# Shaping a nanobody interface against a DUF370 protein

The target is a DUF370 domain-containing protein from a Clostridiaceae bacterium.

Target sequence: MAMYVNIGADIVMSAKNIIGVFDLDLLSAESVQPTNLKLLKMYEDSGFLHIIGDKIPRMAVLTLTGVWLSPLSPETLRQRLEKS

Starting nanobody, numbered sequentially: QVQLQESGGGLVQPGGSLRLSCIASGRLSSIRVIGWFRQVPGKERTFVSGIHLGIDLTYYVNSVKGRFTISRDRAKNTVYLQMNSLKPEDTAVYYCAARDAAIKVVYWGQGTQVTVSS

Predicted starting complex, target first:
């Protein structure tokens, strides 16, 4: 697993900080673990949702310090994380 | 097919407010995100704000956080962008966009002009 991963638009972070990766095309209140939904909403309410790039986001990356919304596909990120 | 119709644009003074509306119609069952883009002549459309319809997550680019609020009225299939504390740099054509999660395409409205005169 890579120690650092690009999550879009040259934003690189430590893979150890990633709590979850969500496909925004599939995400619903029924498909997300309640604890993760609460964290997503907490970061939204506190202003720690970060948008990467200038396109409609495809995935949400939940981290220890906030949520990052990226135009990369979740599959692309999964492949990057599994590399090495 | 999905159709989007924007309204609510206009001319305002700096510091003023406008509320944009986007009425969505057609086959909406696979639409997961509705959002707003804006475009200044000679430049590409840039994302402004979005709402994820599955969990009602709202998000904003930094330049509009705290000034713009996105919301929706589920019964009317309408998404709103409340724009407060408008600045001349907010001047643009604003487009509503909807992402169909099943076929992975984005539908666009025709746009509504917002002009903030200095």
């Amino acid at each position: 697993m890579a120690m650092y991963v690009n999550i879009g638009a040259d934003i690189v972070m430590s893979a150890k900080n990633i709590i979850g990766v969500f496909d925004l095309d599939l995400l619903s209140a029924e498909s997300v673990q309640p604890t993760n939904l609460k964290l997503l909403k907490m970061y939204e309410d506190s202003g720690f949702l970060h948008i990467i790039g200038d396109k409609i986001p495809r995935m949400a990356v939940l981290t220890l310090t906030g949520v990052w919304l990226s135009p990369l596909s979740p599959e692309t990120l999964r492949q990057r994380l599994e590399k090495s | 097919q999905v159709q989007l119709q924007e309204s609510g644009g206009g001319l305002v003074q700096p510091g003023g407010s406008l509320r944009l509306s986007c009425i969505a119609s057609g086959r909406l069952s696979s639409i997961r995100v509705i959002g707003w883009f804006r475009q200044v002549p000679g430049k590409e459309r840039t994302f402004v704000s979005g709402i994820h319809l599955g969990i009602d997550l709202t998000y904003y680019v930094n330049s509009v956080k705290g000034r713009f609020t996105i919301s929706r009225d589920r019964a009317k299939n309408t998404v709103y962008l409340q724009m407060n504390s408008l600045k001349p740099e907010d001047t643009a054509v604003y487009y509503c966009a909807a992402r169909d999660a099943a076929i992975k395409v984005v539908y666009w409205g025709q746009g509504t002009q917002v002009t903030v005169s200095s």

All structures and binding outcomes here are computed predictions, not measurements.

## CDR2 and its neighboring loops

Problem: Binder I55 rests against target L27, S28 and L37 and forms a backbone hydrogen bond to K41, while binder A97 grazes target I56. What do I55D and A97L do?

Solution: The predicted effect is strongly negative, and no reliable complex emerges. A charge among leucines is probably costly, though the larger L97 may contribute.

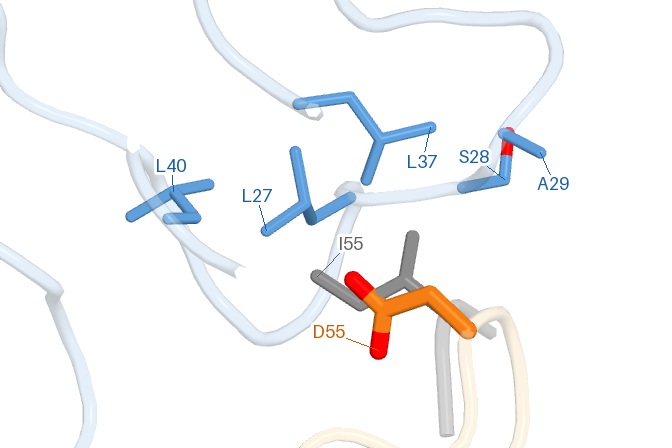
I55D laid onto the earlier pose, with the old side chain gray, the new one orange, and target L27, S28 and L37 blue. Each close-up shows one of several predicted models, with close polar atoms joined by dashes; the discussion ignores those that don't recur across predictions.

Problem: Binder L57 contacts target E44 and L49, and binder Y59 covers target I51, P57 and L69. Can they trade side chains through L57Y and Y59L?

Solution: This mutant ranks far worse and cannot be placed with confidence. The two sites may need different shapes.

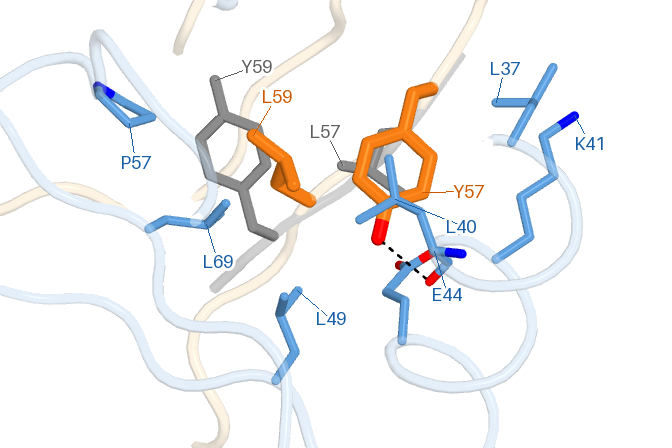
L57Y and Y59L near target E44, L49, P57 and L69.

Problem: The backbone of binder D56 hydrogen-bonds to target K41, beside the binder's L57. How do D56E and L57P fare?

Solution: Predicted binding is greatly reduced, leaving the pose uncertain. Proline could distort the loop while removing leucine's packing.

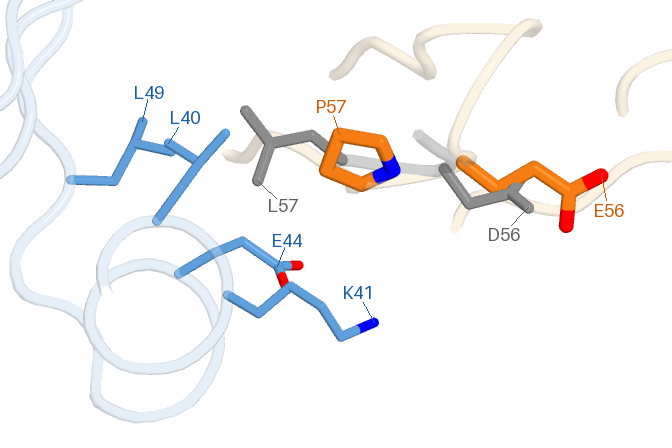
D56E and L57P beside target K41, E44 and L49.

Problem: Binder R99 forms a salt bridge with target D25 and touches target I56 and R58. What if R99Q accompanies I55Y, at the site facing target L27 and L37?

Solution: The pair is computed to be highly unfavorable. Binder Y55 shifts to target F22, L24, A29 and V32, while binder Q99 only brushes target I56. Both the altered packing and the lost salt bridge may matter.

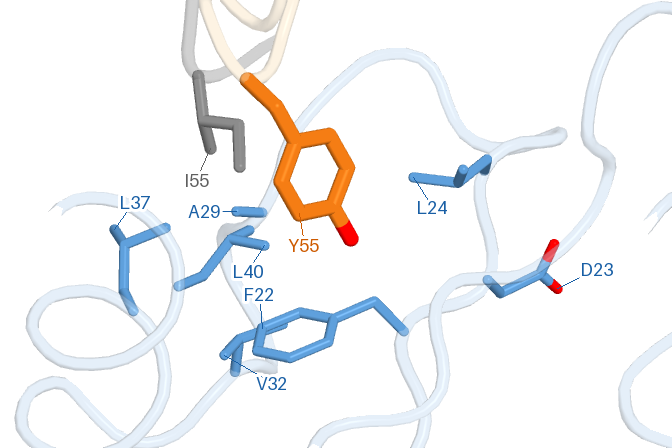
I55Y among target F22, L24, A29 and V32.

Problem: Binder K104 also makes a salt bridge with target D25. What follows from K104R plus L57P, which replaces the leucine facing target E44 and L49?

Solution: The mutant ranks far below the start, without a dependable pose. Since arginine preserves the charge, proline is the likelier cause.

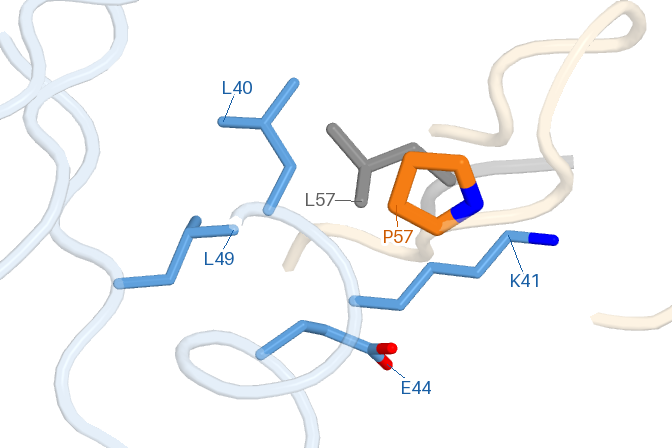
L57P near target L40, K41, E44 and L49.

## CDR1 and the CDR2 strand

Problem: Binder R32 leans on target D25, and binder Y59 on target I51, P57 and L69. What is the effect of R32N with Y59I?

Solution: Predicted binding is improved, and this mutant becomes the current lead. Binder N32 hydrogen-bonds to target D25 and the L24 backbone. Binder I59 keeps target I51 and L69, and binder V61 now reaches I51 too. Either the new bonds or a snugger hydrophobic fit could explain the gain.

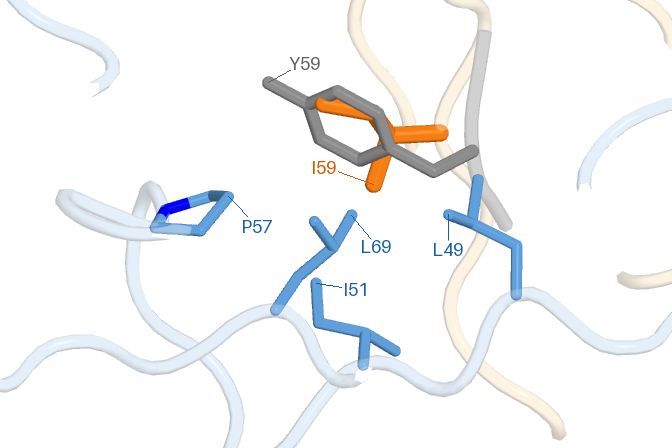
Y59I against target I51, P57 and L69.

Problem: D56G removes a side chain where the binder backbone meets target K41, and I59Y restores tyrosine beside target I51 and L69. How does this compare with the current lead?

Solution: It ranks worse. The backbone bond survives and the tyrosine regains target P57, but binder V61 loses target I51. That loss, or glycine's flexibility, may be responsible.

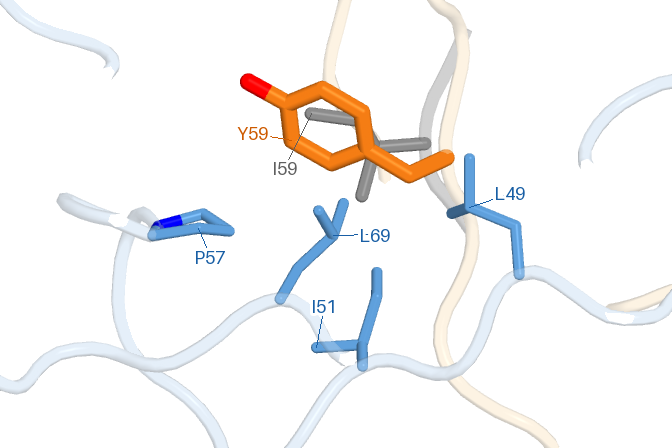
I59Y beside target I51, P57 and L69.

Problem: Binder N32 bonds to target L24 and D25, while binder L57 lies against target E44 and L49. What happens with N32L and L57T?

Solution: The predicted effect is sharply negative, with no trustworthy pose. Leucine's side chain cannot hydrogen-bond, and threonine may be too small and polar for position 57.

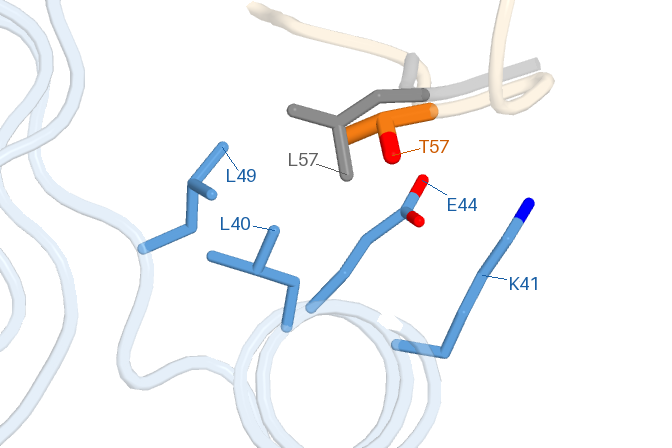
L57T near target L40, E44 and L49.

Problem: Binder I55 sits against target L27 and L37, and its backbone, like that of binder D56, bonds to target K41. What do I55K and D56L bring?

Solution: Predicted binding is much reduced, and the arrangement is unresolved. As with aspartate, a charge at 55 probably suits the leucines poorly, though the mutation at 56 could share the blame.

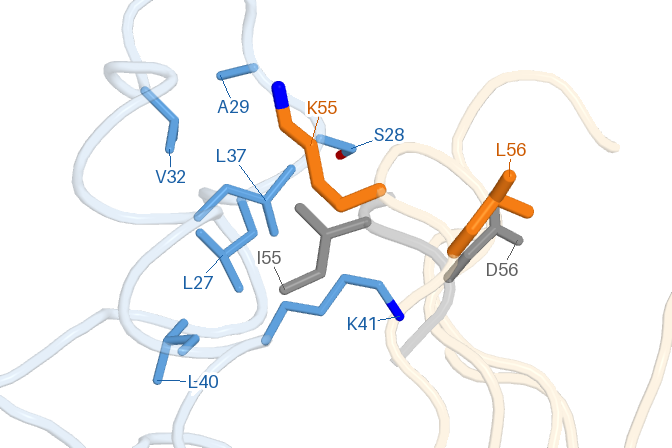
I55K and D56L near target L27, L37 and K41.

## Around the target's L24–A29 loop

Problem: Target D25 receives a hydrogen bond from binder N32 and a salt bridge from binder R99. How does the interface respond to N32W and R99L?

Solution: The mutations are computed to be very unfavorable, and no convincing complex forms. Hydrophobic replacements plausibly leave the aspartate short of polar partners.

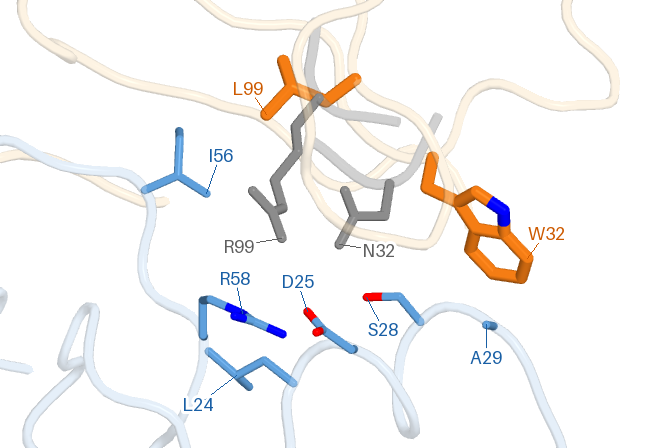
N32W and R99L around target L24, D25, I56 and R58.

Problem: Binder H52 touches target L24 and L27 and hydrogen-bonds to the L24 backbone. Binder K104 pairs with target D25. Where do H52M and K104L rank?

Solution: They rank far worse than the current lead. The methionine merely touches target L24 and the leucine target D25, and binder N32 also loses its bond to D25. Packing alone apparently cannot replace these polar links.

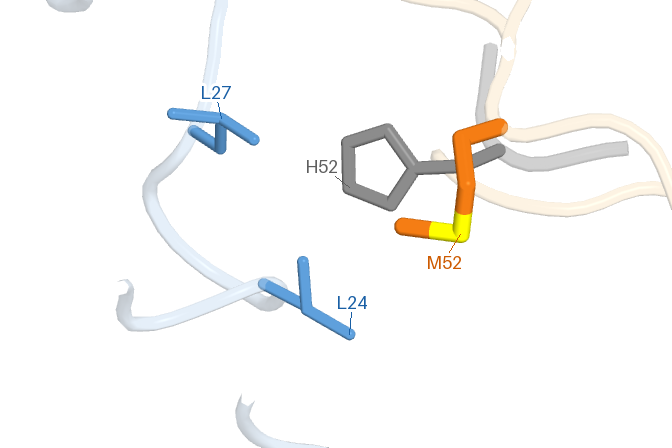
H52M beside target L24 and L27.

Problem: Binder A101 lies against target D25, the salt-bridge partner of binder K104. What comes of A101H and K104R?

Solution: The predicted effect is strongly negative. Yet the arginine keeps the salt bridge and the histidine adds a hydrogen bond to the target D25 backbone, so the contacts do not explain the result.

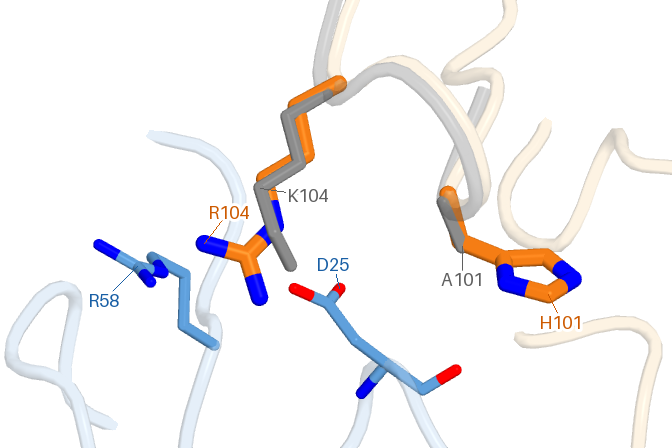
A101H and K104R near target D25 and R58.

Problem: Binder H52 meets target L24 and L27, and binder L57 meets target E44 and L49. What about two tyrosines, H52Y and L57Y?

Solution: Predicted binding is reduced. Binder Y52 bonds to the backbone of target P57 instead of L24, and binder Y57 moves to target L27 and L40. Binder G54 and D56 lose their backbone bonds to target A29 and K41, suggesting that the larger rings displace CDR2.

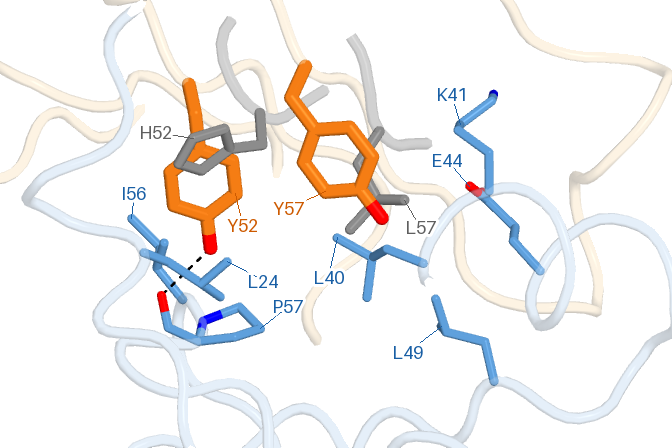
H52Y and L57Y among target L24, L40, E44 and P57.

Problem: Binder N32 hydrogen-bonds to target L24 and D25, and the binder D56 backbone to target K41. How do N32T and D56E fare?

Solution: The pair is computed to be favorable, and both mutations join the current lead. Binder T32 touches target D25 without those hydrogen bonds, while binder E56 keeps the backbone bond. The contacts offer no clear reason for the gain, but suggest that asparagine's bonds are dispensable.

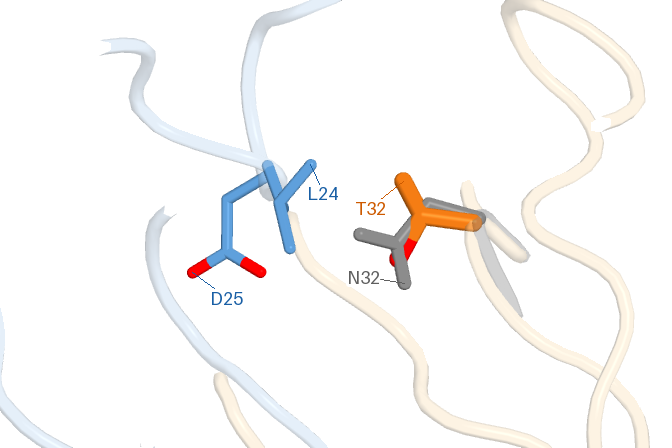
N32T next to target L24 and D25.

Problem: Binder G54 bonds backbone to backbone with target A29, and binder A101 contacts target D25. What do G54L and A101G change?

Solution: Predicted binding is greatly reduced. Binder L54 keeps the bond and adds contact with target S28, while binder G101 scarcely reaches target D25. Position 54 may need glycine's backbone freedom, or glycine at 101 may loosen CDR3.

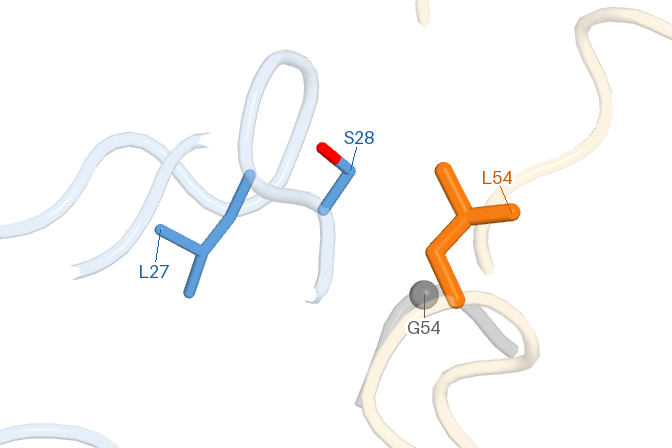
G54L beside target L27 and S28.

Problem: Binder H52 bonds to the target L24 backbone, and binder R99 pairs with target D25. What results from H52D and R99M?

Solution: The mutant ranks far worse and has no credible pose. Adding an acid and removing a positive charge probably both work against the acidic target D25.

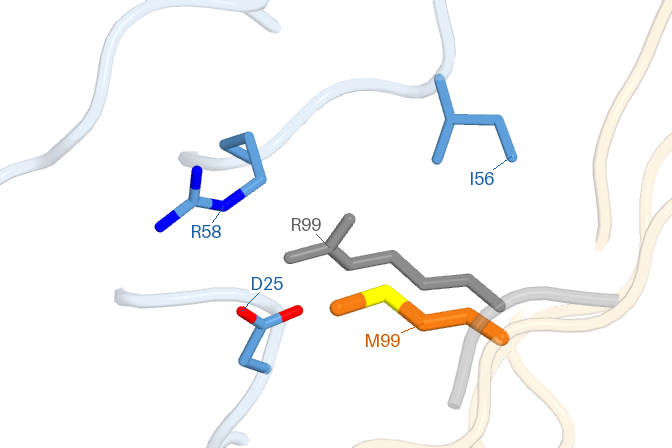
R99M laid onto the earlier pose, near target D25, I56 and R58.

## The whole interface

The best design carries R32T, D56E and Y59I. It ranks better than the start, and its interface is predicted with confidence.

Final sequence: QVQLQESGGGLVQPGGSLRLSCIASGRLSSITVIGWFRQVPGKERTFVSGIHLGIELTIYVNSVKGRFTISRDRAKNTVYLQMNSLKPEDTAVYYCAARDAAIKVVYWGQGTQVTVSS

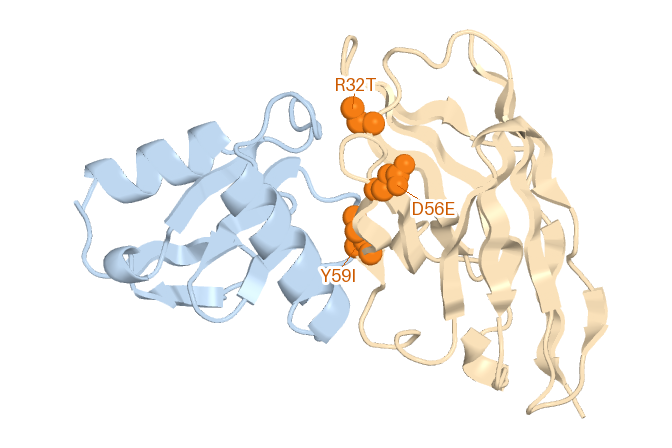
The final complex, with the target pale blue, the binder pale orange, and the side chains from R32T, D56E and Y59I as orange spheres.

Because the mutations come in pairs, preferences at single positions are inferences. The predictions favor aliphatic side chains along CDR2: binder I55 against target L27 and L37, binder L57 against target L49 and L69, and binder I59 against target I51 and L69. Binder V33, F37 and F47, never varied, cover target I56.

Around this packing, the predictions favor keeping hydrogen bonds from binder H52, G54, E56 and T58 to target L24, A29, K41 and E44, respectively. Target D25 appears best served by a small polar residue at binder position 32, alanine at 101 and a salt bridge from R99. Changes to avoid are charge or an aromatic ring at binder position 55, proline, threonine or tyrosine at 57, and replacement of H52, G54, R99, A101 or K104, all of which occur only in mutants that rank worse.